Minibinder design against an archaeal DUF424 protein

The target was a DUF424 domain-containing protein from Archaea. Its binding site lay mostly on strands, with adjoining loops and a little helix, and mixed hydrophobic, polar and charged side chains.

Target sequence: MYMRIHEKKEETIVAVCDEKLLGKTIGEKDIEITIKREFYGKEGFSQEEIKEAMKKATIGNLVGKNSVELGIKHGFIDKDHVIEINGTPHAQMVLL

Starting binder, 63 residues: QRIFKSKKDFVNAFKNSNDKQKVVLDFLEQIFGDSPYLGVLAEKLAKFEPEVIYEFIKQGGLQ

All structures and outcomes here were computed from predicted interfaces, not measured. Each mutant was made from the baseline, the best design up to that point, and compared with it. Target residues are labeled as such; all others belong to the binder.

1. K44->I and E55->T replaced two charged helix residues. K44 had formed a salt bridge with target E11 and a hydrogen bond to the target L95 backbone, while E55 had paired with target K36. The model suggested looser binding. The mutant could not be placed reliably, perhaps because neither replacement could form a salt bridge.

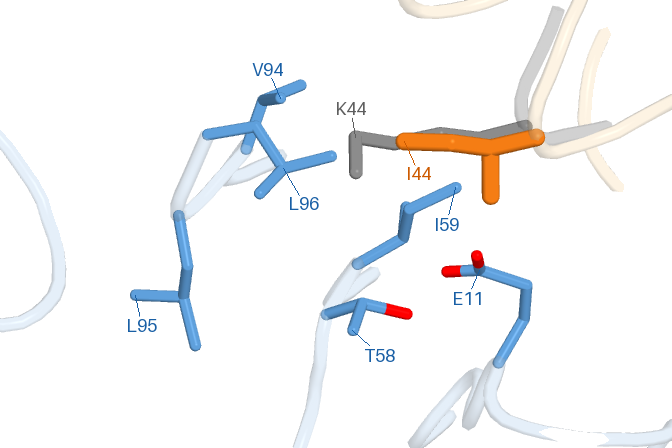
K44->I near target E11, I59 and L95, with the old side chain gray, the new one orange and target residues blue. Dashes in these pictures mark polar contacts in a single prediction; the discussion ignores those that don't recur across predictions.

2. F48->P changed a loop residue lying against target H6, E7, K8, E11 and I13, and E55->K reversed the charge facing target K36. For predicted binding, this was a step backward. Its docking was uncertain, but proline probably could not cover the same surface, and lysine may have repelled target K36.

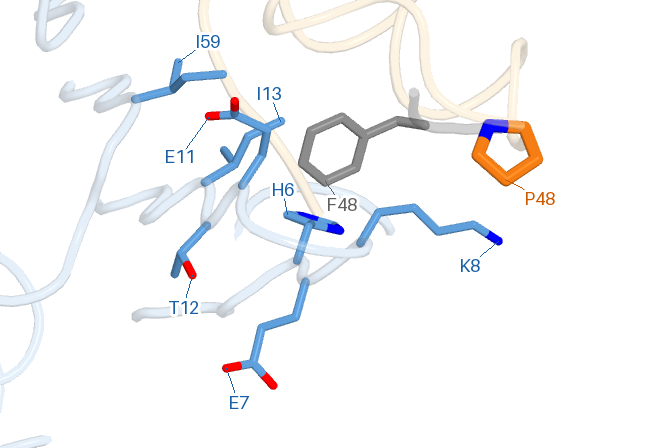
F48->P near target H6, K8 and I13, with the mutant laid onto the earlier pose.

3. L45->S changed a helix 3 residue that grazed target I13 and I59, and E55->R replaced the partner of target K36. Carrying both, the binder was expected to attach less firmly. No dependable arrangement emerged; charge repulsion and lost hydrophobic bulk were both possible causes.

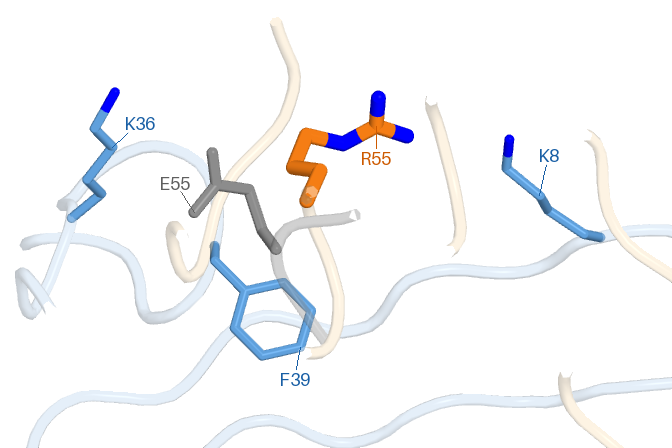
E55->R near target K8, K36 and F39.

4. L41->W and K44->M altered two helix 3 residues resting on target V94. Following these mutations, the binder was predicted to bind less tightly. Its contacts were unresolved. Methionine could not keep the salt bridge to target E11, and tryptophan may have been too bulky.

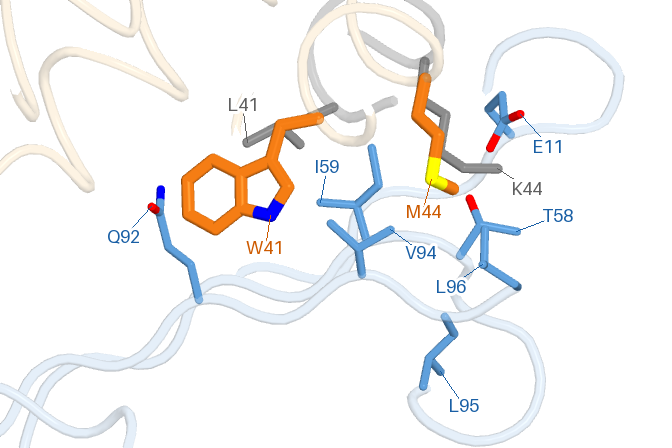
L41->W and K44->M near target E11, I59 and V94.

5. N18->D changed a loop residue with no lasting target contact, and K58->Q one that brushed target E32 and I33. The modeled complex suggested essentially unchanged binding, so the starting design remained the baseline. Neither new residue held a contact, which likely explained the result, although L62 now reached target I31.

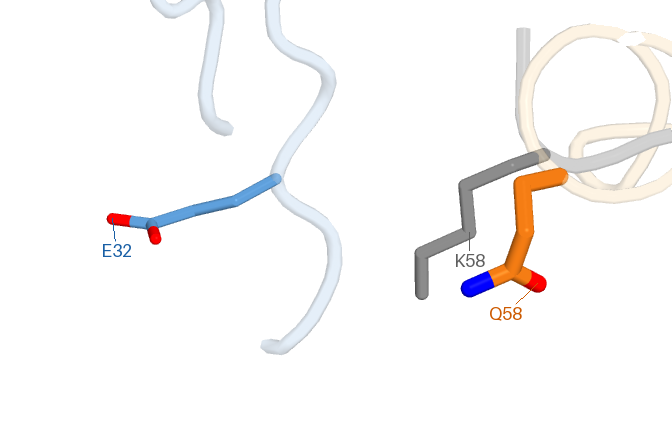
K58->Q near target E32.

6. I31->Y and F32->N lay in helix 2, where I31 had made no consistent target contact and F32 had leaned on target Q92. In predicted binding this was an improvement, and both mutations entered the baseline. Neither new side chain engaged the target steadily, so the contacts did not explain the gain.

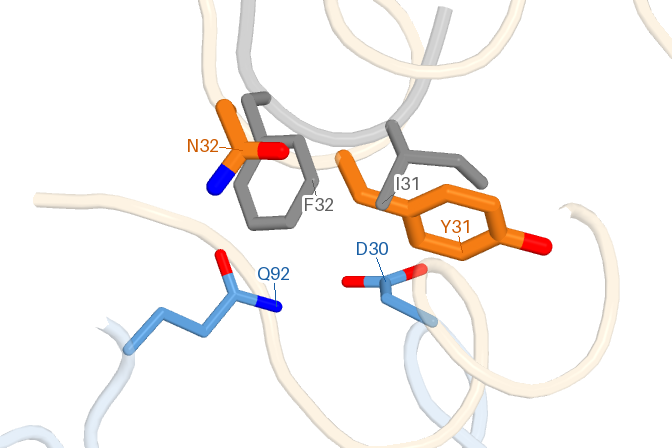
I31->Y and F32->N near target D30 and Q92.

7. F56->I and K58->L lay in helix 4. F56 had nestled among target I13, F39, I59, N61 and Q92, while K58 had only skimmed the surface. With these mutations, the binder was expected to attach less firmly. Its position was uncertain; the branched isoleucine may have fitted this partly polar spot poorly.

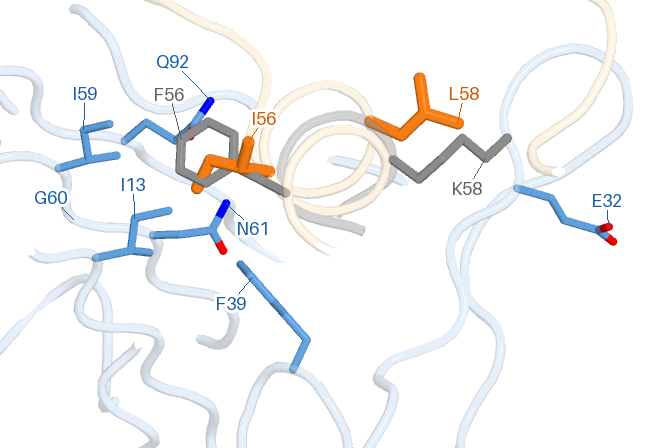
F56->I and K58->L near target E32, F39 and N61.

8. F48->L replaced the ring lying along target H6 to K8, and E49->Y the acid paired with target K8. The resulting binder was predicted to bind far less tightly. No reliable complex was obtained, plausibly because the loop gave up its aromatic packing and salt bridge together.

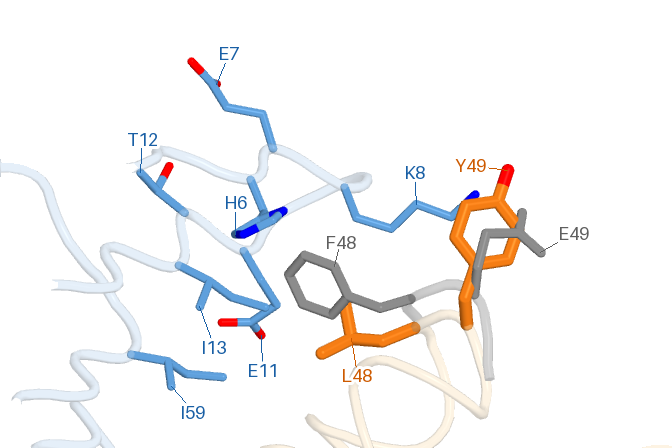
F48->L and E49->Y near target H6, K8 and I13.

9. F56->S replaced the ring among target I13, F39 and I59, and G61->P a loop residue just reaching target Q92. The model suggested tighter binding, and this mutant became the baseline. S56 touched target F39 and hydrogen-bonded to target N61 through both side chain and backbone, while P61 settled against target I83, H90, A91 and Q92. L41 and L45 also packed against target I59. Together these gains apparently outweighed losing the ring and the salt bridge from E55 to target K36.

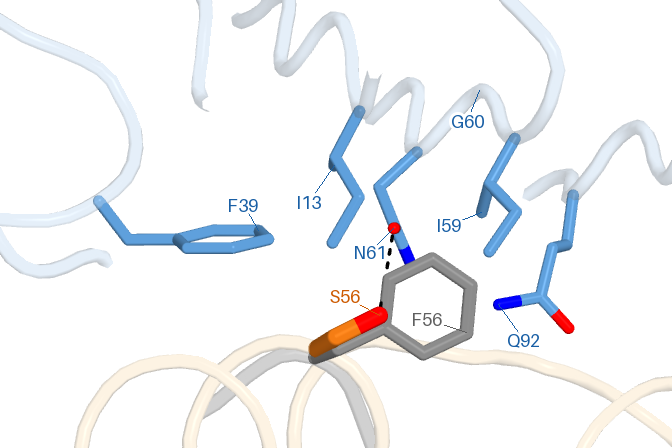
F56->S near target I13, F39 and N61.

10. F48->W changed the ring beside target H6 and I13, and S56->W the serine bonded to target N61. In terms of computed binding, this was a large step backward. The model settled on no clear placement. Either tryptophan might have crowded the interface, and the serine hydroxyl was gone.

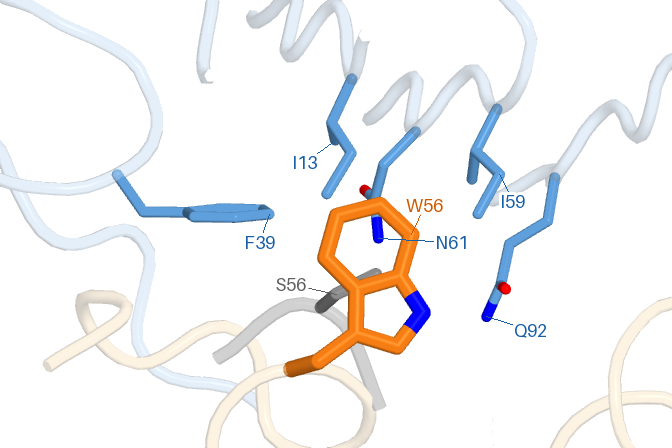
S56->W near target F39, N61 and Q92.

11. K44->W replaced the lysine linked to target E11 and L95, and K58->N one that now hydrogen-bonded to the target E32 backbone. Carrying these, the binder was predicted to attach far less firmly. New contacts could not be assigned. Like the earlier K44 mutants, this one hinted that the positive charge mattered, though none isolated it.

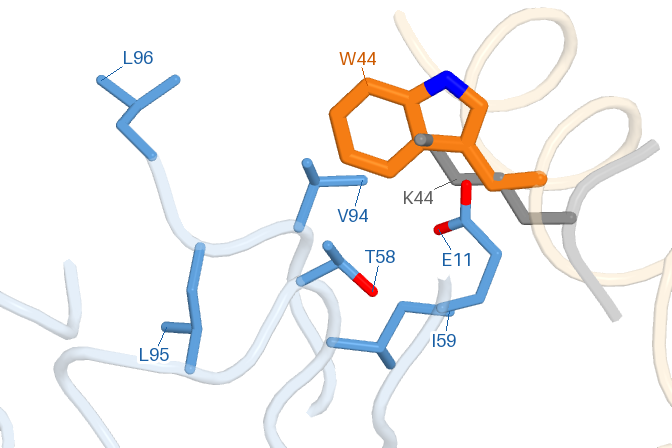
K44->W near target E11, V94 and L95.

12. F48->Y added a hydroxyl to the ring beside target H6, E11 and I13, and L62->N changed a loop residue touching target Q92. After these mutations, the binder was expected to bind less tightly. Y48 kept its packing and gained hydrogen bonds to the target backbone, but N62 disengaged, V52 left target H6, and S56 lost its side-chain bond to target N61. The added bonds apparently did not repay those losses.

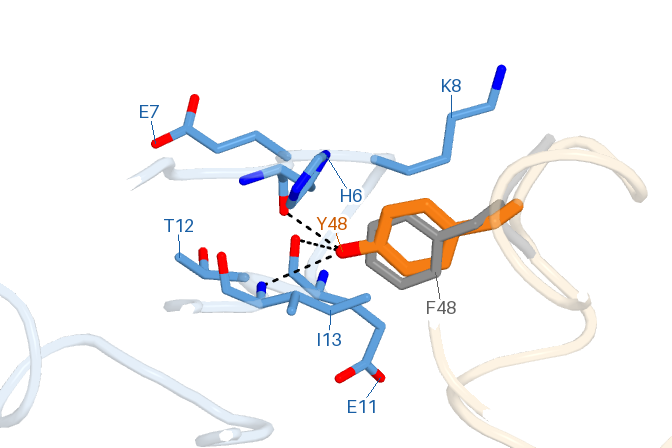
F48->Y near target H6, E11 and I13.

13. E55->Y changed a residue resting on target K36 and F39, and P61->L the proline against target I83 and H90 to Q92. The modeled complex suggested much looser binding. Y55 kept its neighbors and added target E38, but L61 retained only target I83, and the S56 hydroxyl let go of target N61. The compact, rigid proline probably suited that surface better.

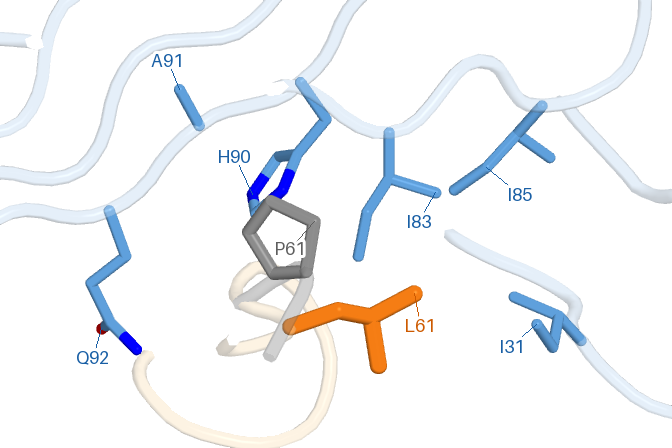
P61->L near target I83, H90 and Q92.

14. E49->R reversed the charge paired with target K8, and E55->D shortened the acid beside target K36 and F39. Predicted binding took a large step backward. D55 formed a salt bridge with target K36, but R49 found no stable partner, and the S56 hydroxyl again lost target N61. Placing a positive charge near target K8 was a likely contributor.

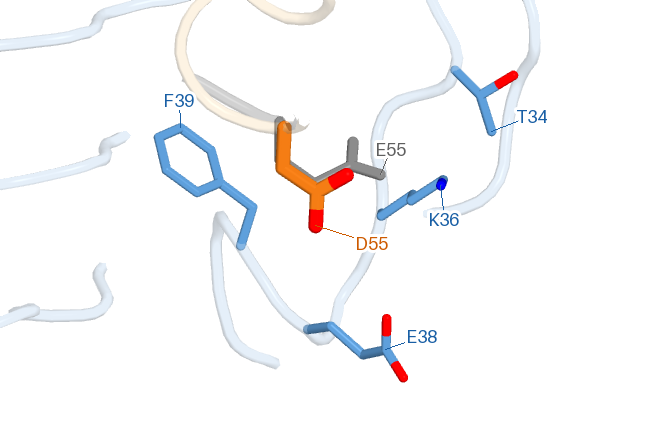
E55->D near target K36 and F39.

15. N32->Q lengthened a residue without a regular target contact, and L62->P replaced the leucine on target Q92. With both, the binder was predicted to attach far more firmly, and it became the baseline. Q32 hydrogen-bonded to target Q92, while P62 covered target I31, I83 and I85. Glutamine's longer reach and a stiffer tail on this hydrophobic patch may both have helped.

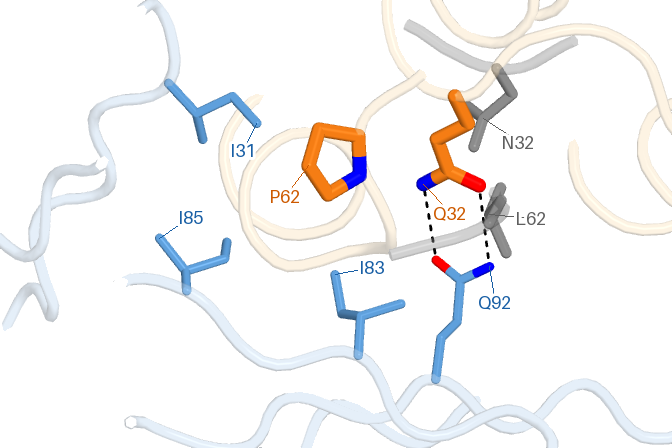
N32->Q and L62->P near target I31, I83, I85 and Q92, with the old binder laid onto the new pose.

16. E55->L replaced an acid that was again paired with target K36, and S56->K the serine bonded to target N61. Following these mutations, the binder was expected to bind less tightly. K56 hydrogen-bonded to target N61 and Q92, but L55 made only glancing contacts, and P62 left target I83 and I85. The lost salt bridge and tail packing probably outweighed the new bonding.

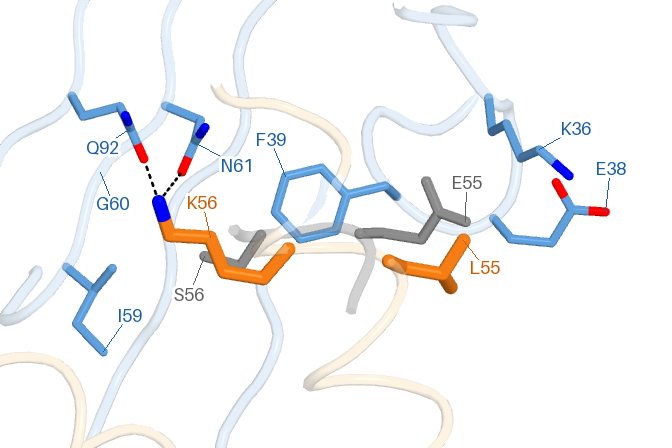
E55->L and S56->K near target K36, F39, N61 and Q92.

17. D34->K changed a loop residue with no persistent target contact, and S56->F put the original ring in place of the serine bonded to target N61. The model suggested much looser binding. F56 packed against target I13, F39, I59 and Q92 without bonding to target N61, and Q59 lost a hydrogen bond to target Y40. Polar bonding seemed more useful here than bulk, although D34->K may have contributed.

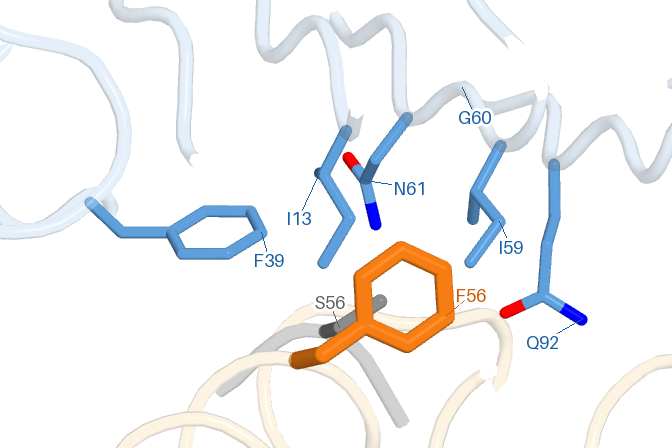
S56->F near target I13, F39, I59 and N61.

The best design overall was mutant 15, predicted to bind far better than the start. It carried I31->Y, F32->Q (by way of asparagine), F56->S, G61->P and L62->P.

Final sequence: QRIFKSKKDFVNAFKNSNDKQKVVLDFLEQYQGDSPYLGVLAEKLAKFEPEVIYESIKQGPPQ

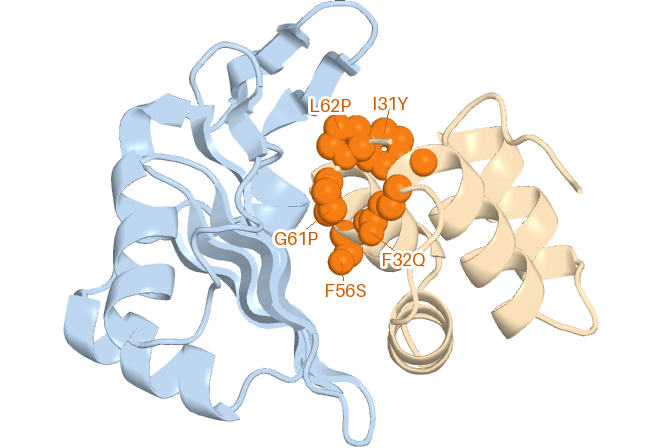
The final complex, with the target pale blue, the binder pale orange and side chains differing from the start as orange spheres.

The predictions favored a binder that met the target's charges with opposite ones: K44 and K47 at the acidic patch of target E10 and E11, E49 at target K8, and E55 at target K36. Hydrophobic packing came from helix 3, against target I59, V94 and L96, and from phenylalanine at position 48. Beside target N61 they favored a small hydrogen-bonding serine at position 56, supported by glutamines at 59 and 32 reaching target Y40 and Q92, respectively. Prolines at 61 and 62 suited the hydrophobic patch around target I83.

The predictions argued against removing or reversing the charges at 44, 49 and 55, replacing F48 even with another aromatic, enlarging S56, or giving up P61. Because mutations always came in pairs, each of these single-position preferences remained an inference.